# Swapping residues in a nanobody against an Rrf2 family regulator

An arginine projected from a helix of the target, an Rrf2 family transcriptional regulator from Alphaproteobacteria, with a second arginine beside it and acidic residues nearby. A 113-residue nanobody was modeled against this patch of mixed charge. All structures here were computed, and every binding outcome was inferred from them rather than measured.

Target sequence: MRLTSYTNYALRTLMFAALDAPALVRVQDVAEAHGISRTHLVKCVHHLGQWGYLENVRGRGGGFRLARPAEAITVGEIVRRTEEGFAETPVDPAATAADRRLDASFETAQAAFLAVLDRRTIRDITFNDDELRAALGLSGPAA

Starting nanobody, numbered sequentially rather than by an antibody scheme: QVQLQESGGGLVQAGGSLRLSCAASGNISSSYTMGWYRQAPGKEREFVAAILGDGRAYYADSVKGRFTISRDNAKNTVYLQMNSLKPEDTAVYYCASDGPLYWGQGTQVTVSS

The two are predicted to dock like this:
């Protein structure tokens, strides 16, 4: 299964911030580590900040860091926020019985998919070790 | 859509206790992370506590050992037990659901010295 690039950028940004917490992270560092366009990443960081997942710190060096512990951010809540296809759809009054049965089946599958991801946190997917830090381009020992 | 309503705020003397409640309604799941944030006058809203769908709880350093978050999934309600309250805890307390996606209206907590 493949999620959108935007969801991928959001999760990788949070992973990067979690590995380097409580240190500030700069957009350039994440862009270089993941080979992501800086423009897309700026938008992603802005939204994560608006949603309360990241805190922007002004001043010399400027940057961002997690606004809440990585252990308290689930993968599921990020996916629900960033995947438009999982957004709640208004009831269509012209829907047939066949439409409703099909929609109910897909809603059930989607709920099961998200419930699995709701048991996974940003901490769980960023397991703090040297191999992961090297793959992400981070320096220094795991904290 | 998720709707959140906080209650249980009030005025209390330092060292006292309060229990905040947050009733959730709408399209909500027991797997959603629930949480509490607070905002003191002239300050930014800050994280207080979160509880995951599986019951794991996490706290800001400033409240560890004094505050306890819990949830009752049958009632779609999350609680914040606040003990050993300090004047620094004075703020409007906001409930949040599905991480910080949905917010309540807030309940005032005032701790007098």
């Amino acid at each position: 299964m493949r999620l959108t690039s935007y969801t991928n950028y959001a999760l990788r940004t949070l992973m990067f911030a979690a590995l380097d917490a409580p240190a500030l992270v700069r957009v350039q560092d994440v862009a270089e580590a993941h080979g992501i366009s800086r423009t897309h990443l700026v938008k992603c960081v802005h939204h994560l900040g608006q949603w309360g997942y990241l805190e922007n710190v002004r001043g010399r060096g400027g940057g961002f860091r997690l606004a809440r512990p990585a252990e308290a951010i689930t993968v599921g809540e990020i996916v629900r926020r960033t995947e438009e296809g999982f957004a709640e759809t208004p009831v269509d009054p012209a829907a047939t019985a066949a439409d409703r049965r099909l929609d109910a089946s897909f809603e059930t599958a989607q709920a099961a998919f998200l419930a699995v991801l709701d048991r996974r946190t940003i901490r769980d997917i960023t397991f703090n070790d040297d191999e992961l830090r090297a793959a992400l381009g981070l320096s220094g020992p795991a904290a | 859509q998720v709707q959140l309503q906080e209650s249980g705020g009030g005025l209390v003397q330092a060292g006292g206790s309060l229990r905040l409640s947050c009733a959730a309604s709408g399209n909500i799941s027991s797997s959603y992370t629930m949480g509490w944030y607070r905002q003191a006058p002239g300050k930014e809203r800050e994280f207080v506590a979160a509880i995951l769908g599986d019951g794991r709880a996490y706290y800001a350093d400033s409240v560890k050992g004094r505050f306890t978050i819990s949830r009752d999934n049958a009632k779609n309600t999350v609680y914040l037990q606040m003990n050993s309250l300090k004047p620094e805890d004075t703020a409007v307390y906001y409930c949040a659901s599905d991480g910080p996606l949905y917010w309540g209206q807030g309940t005032q907590v005032t701790v007098s010295s």

That arginine, Arg80, initially formed a salt bridge with Asp98 in the binder's third binding loop, CDR3. CDR1 hydrogen-bonded to target Glu77 and Asp118, while CDR2 lay against target Glu71, Ala72 and Thr74.

## R56N and D98L

The binder was modified through R56N and D98L, and its predicted affinity fell sharply. Binder Arg56 in CDR2 had hydrogen-bonded to the backbone of target Arg119, and Asp98 had paired with target Arg80. Losing either charged side chain could have mattered, but the variant could not be placed reliably on the target, and both swaps were dropped.

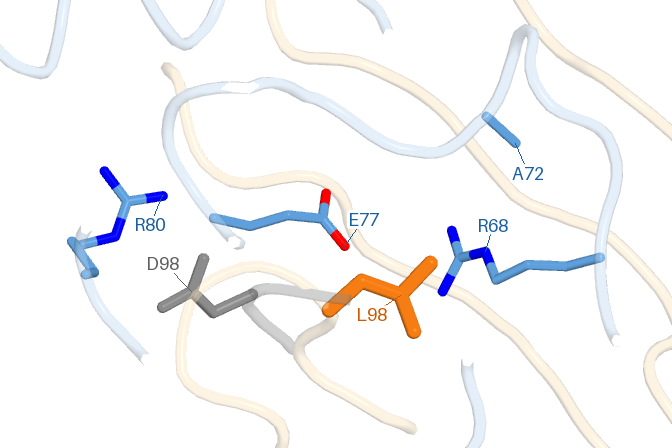
D98L is overlaid on the earlier pose, with the old side chain gray, the new one orange, and target residues including Glu77 and Arg80 blue. Dashes in these pictures mark polar contacts in a single prediction; the text goes by what most predictions agree on, which may be fewer bonds.

## L52Y

It seemed that L52Y left predicted affinity far lower than at the start. Leu52 in CDR2 had nestled against target Ala72 and Thr74. With tyrosine, no dependable binding arrangement emerged, suggesting too little room for an aromatic ring.

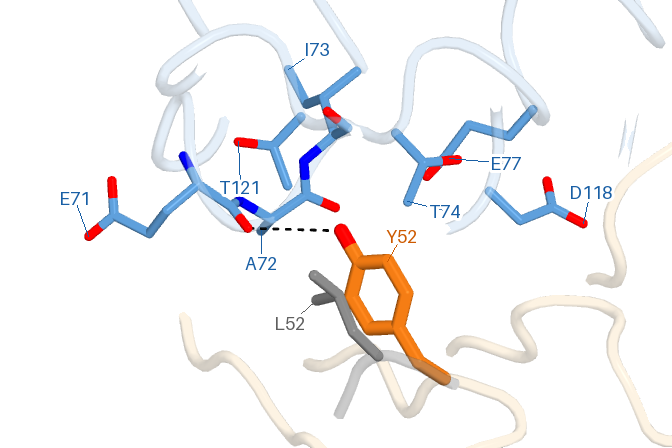
L52Y is shown with target Glu71, Ala72 and Thr74.

## L101S

Adding L101S was expected to make binding much tighter. Leu101 in CDR3 had rested against target Arg81, whereas serine kept no lasting contact. Instead, the backbone of binder Ser97 bonded to Arg81, and framework Tyr37 moved its hydrogen bond from target Arg68 to the backbone of target Gly52. Removing the greasy side chain may have let Arg81 reach a polar partner. This became the best design so far.

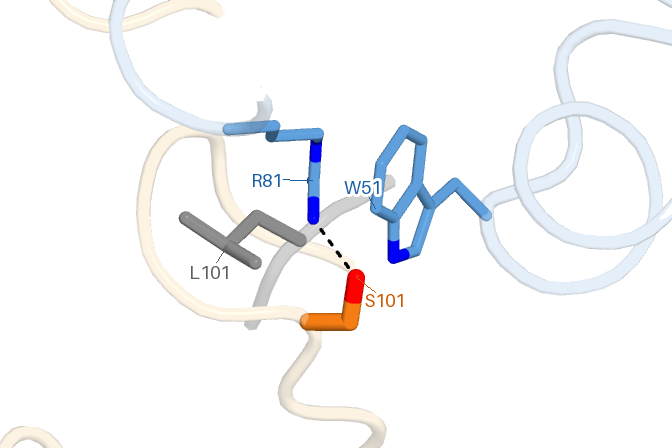
L101S is shown with target Trp51 and Arg81.

## D98G and Y102V

When D98G and Y102V were modeled together in CDR3, the complex was stabilized. Asp98 had bridged to target Arg80 but also sat near the like charges of target Glu77 and Asp118. Glycine shed that charge and bonded through its backbone to both Arg80 and Arg81.

Val102 leaned on target Trp51 and Arg81, where tyrosine had made no consistent contact, and binder Trp103 also met Trp51. Either swap could have contributed, and both were carried forward.

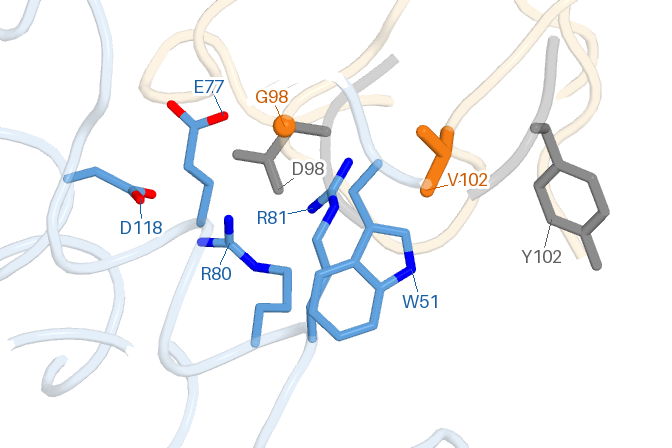
D98G and Y102V are shown with target Trp51, Glu77, Arg80, Arg81 and Asp118.

## S31T and L52I

Against the best design so far, S31T with L52I likely lost on predicted binding. Thr31 in CDR1 kept serine's hydrogen bond to target Asp118, and Ile52 still touched target Ala72, so the contacts did not explain the loss. Both replacements branch close to the backbone, which might have fitted awkwardly.

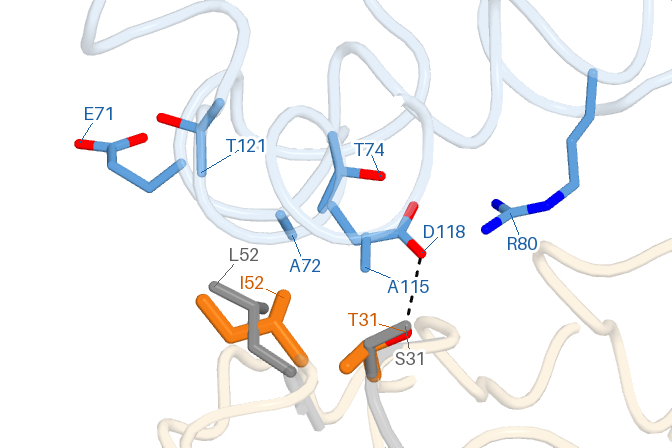
S31T and L52I are shown with target Ala72, Thr74 and Asp118.

## S31Y and P100L

With S31Y and P100L introduced, computed affinity dropped steeply. Binder residue 31 traded its bond to target Asp118 for one to Arg80, while residue 100 in CDR3 went from grazing Arg80 to grazing Arg81. The nanobody shifted, losing hydrogen bonds from its Gly98 to target Arg80 and from its framework Arg45 to target Gln50. Either tyrosine's bulk or the loss of proline's rigidity could have been responsible.

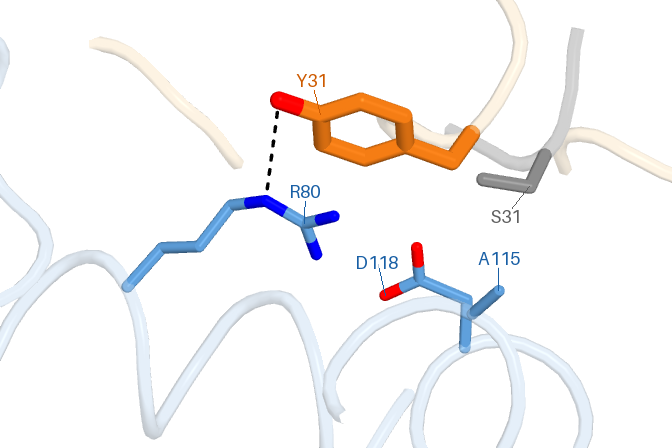
S31Y is shown with target Arg80, Ala115 and Asp118.

## Y58F

Y58F appeared to leave predicted affinity about where it was. Phenylalanine at this CDR2 position covered target Glu71 and Ala72 as tyrosine had, suggesting that the hydroxyl added little. Tyr58 was retained.

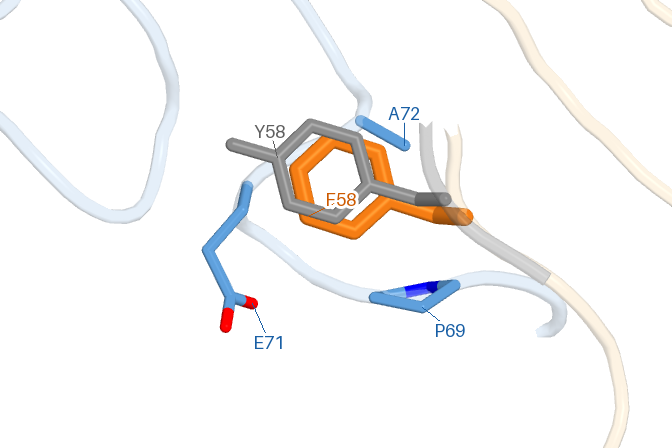
Y58F is shown with target Pro69, Glu71 and Ala72.

## S31K

Adding S31K was predicted to weaken binding. Despite its complementary charge, lysine only brushed target Asp118, to which serine had hydrogen-bonded. The bonds from binder Arg45 to target Gln50 and from binder Gly98 to target Arg80 also disappeared. Lysine was perhaps too long for so close a partner.

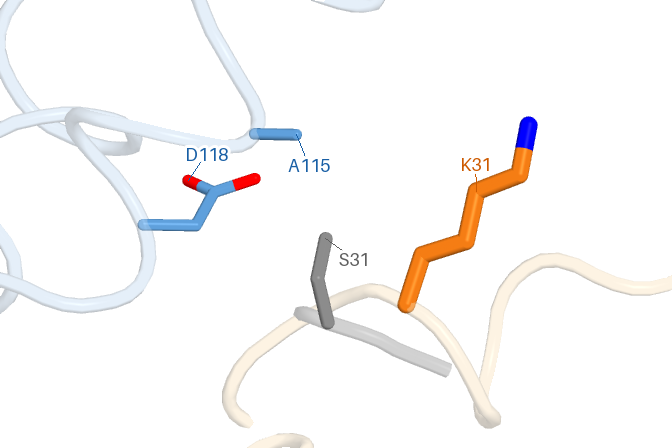
S31K is shown with target Ala115 and Asp118.

## G98D

When G98D was modeled, the complex was destabilized. Restoring aspartate recovered the salt bridge with target Arg80, but sacrificed glycine's backbone bonds and put a negative charge against target Glu77. Because binder Val102 stayed in place, this variant isolated the preference for glycine: the salt bridge apparently did not repay its costs.

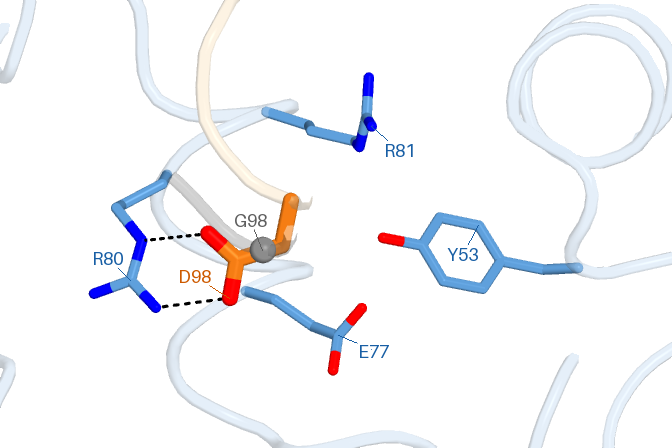
G98D is shown with target Glu77, Arg80 and Arg81.

## Y58W

Against the best design so far, Y58W lost heavily on predicted binding. Tryptophan still covered target Glu71 and Ala72, but binder Arg45 and Trp103 lost their bonds to the backbone of target Gln50, and Trp103 parted from target Trp51. The larger ring may have tilted the framework away.

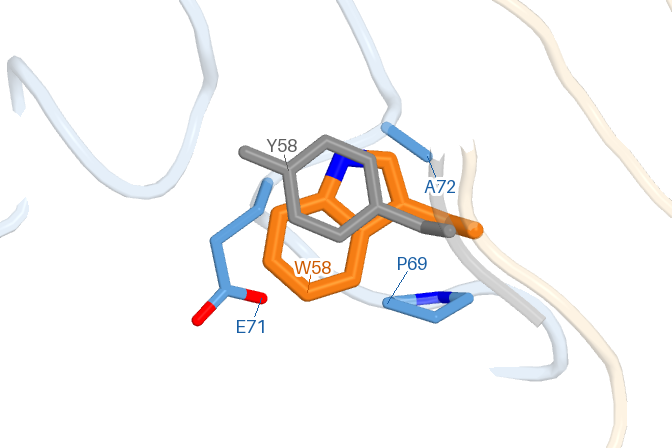
Y58W is shown with target Pro69, Glu71 and Ala72.

## P100K

The binder was next modified through P100K, and its predicted affinity rose. Proline had skimmed target Arg80, and lysine merely skimmed Arg80 and Arg81. However, the backbone of binder Ser101 gained a bond to Arg81, even as framework Arg45 and Trp103 lost some contacts. Freeing the loop from proline's ring plausibly mattered more than adding a charge. The swap was carried forward.

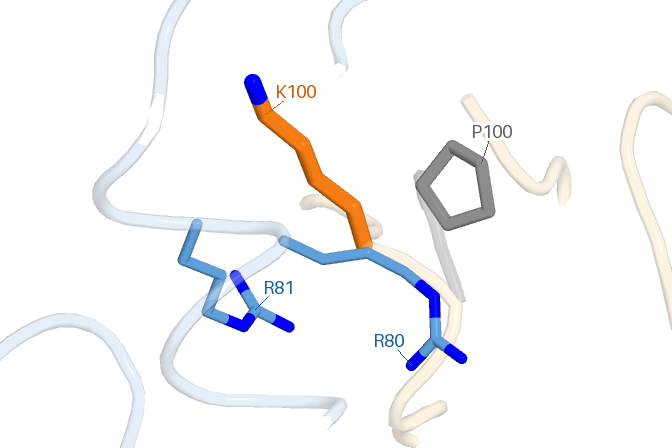
P100K is shown with target Arg80 and Arg81.

## G98N

It seemed that G98N left computed affinity far lower. Glycine's backbone had bonded to target Arg80, but the asparagine variant found no convincing placement. Since asparagine is neutral, charge repulsion alone could not explain this position's preference. The loop probably needed glycine's smallness or flexibility.

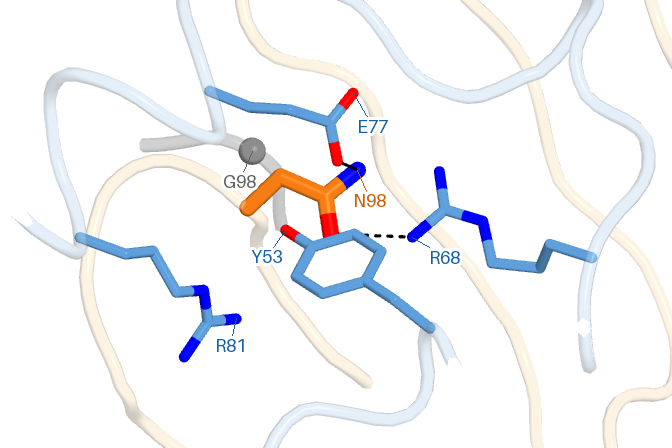
G98N is shown with target Tyr53, Arg68, Glu77 and Arg81.

## S31N

Adding S31N was expected to make little difference to binding. Asparagine lost the bond to target Asp118 and only lightly touched it and Ala115, while binder Lys100 settled against target Arg81. That bond was thus apparently dispensable or compensated for. Ser31 stayed.

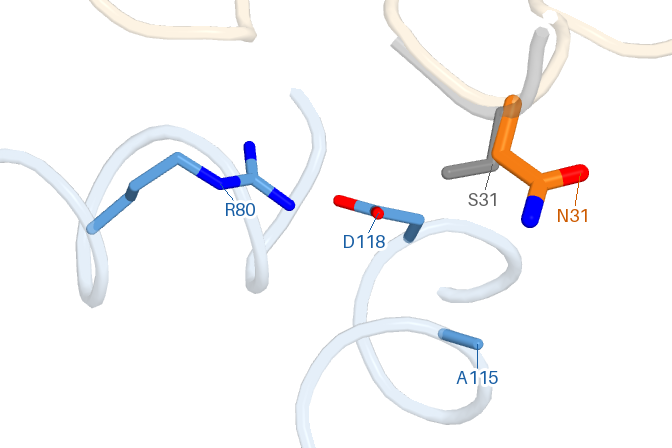
S31N is shown with target Arg80, Ala115 and Asp118.

## L52F

When L52F was modeled, the complex was strongly destabilized. Leucine had sat against target Ala72, whereas phenylalanine gave no trustworthy pose. This echoed L52Y and pointed to the ring, rather than the hydroxyl, as the likely obstacle.

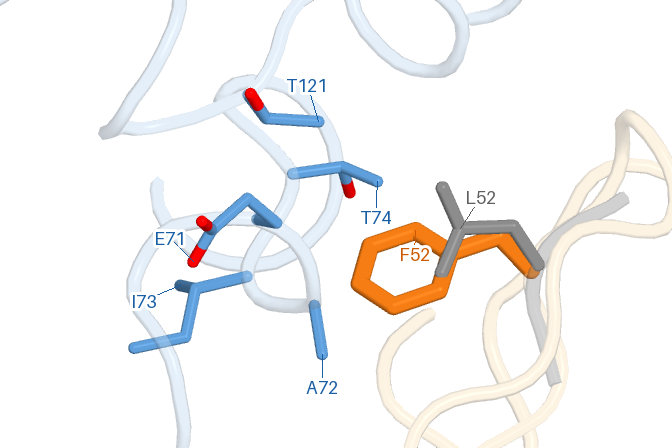
L52F is overlaid on the earlier pose beside target Glu71, Ala72 and Thr74.

## S31R

Against the best design so far, S31R likely lost on modeled binding. Arginine replaced serine's hydrogen bond with a salt bridge to target Asp118 and pressed against target Ala115, but it also approached the positive target Arg80. Repulsion or bulk may have outweighed the new pairing.

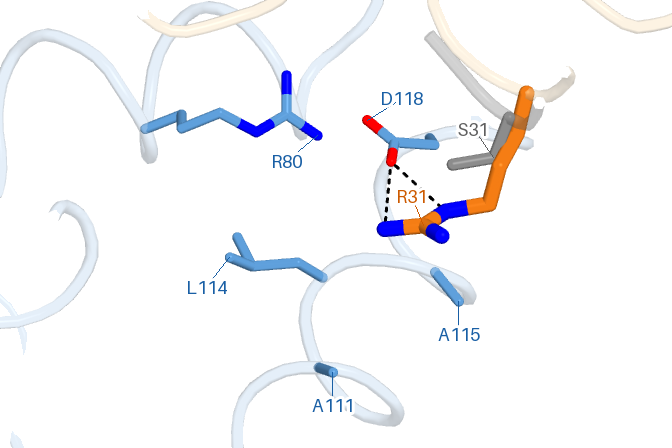
S31R is shown with target Arg80, Ala115 and Asp118.

## What this target wanted

The best design overall carried D98G, P100K, L101S and Y102V. It was predicted to bind far better than the start, with a confidently modeled interface.

Final sequence: QVQLQESGGGLVQAGGSLRLSCAASGNISSSYTMGWYRQAPGKEREFVAAILGDGRAYYADSVKGRFTISRDNAKNTVYLQMNSLKPEDTAVYYCASGGKSVWGQGTQVTVSS

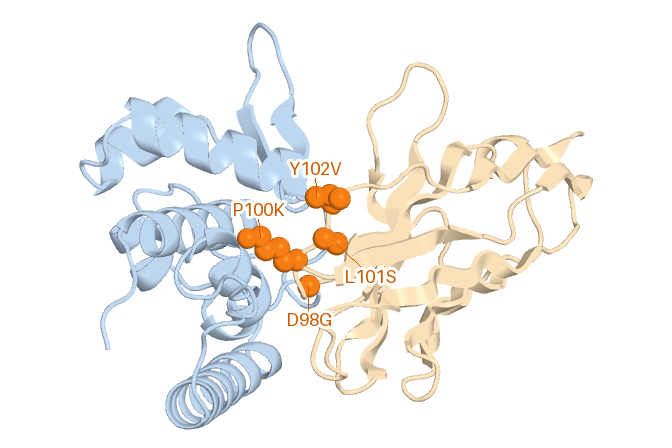
The final complex is shown with the target pale blue, the binder pale orange, and side chains that differ from the start as orange spheres.

The predictions favored a CDR3 that offered its backbone, at Ser97, Gly98 and Ser101, to target Arg80 and Arg81. That meant glycine at 98, lysine over proline at 100, and serine over leucine at 101. Val102 accompanied these but was never tested alone.

Elsewhere in the binder, they favored leucine at 52 against target Ala72, tyrosine or phenylalanine at 58 over target Glu71, and serine or asparagine at 31 near target Asp118. Binder Asn27, Tyr32, Thr33, Tyr37, Phe47 and Trp103 also carried the interface, though none was varied.

They disfavored aromatic rings at 52, tryptophan at 58, long positive side chains at 31, and aspartate or asparagine at 98. On this surface of mixed charge, side chains that formed a salt bridge at 31 or 98 also met a like charge, and small neutral residues were predicted to do better.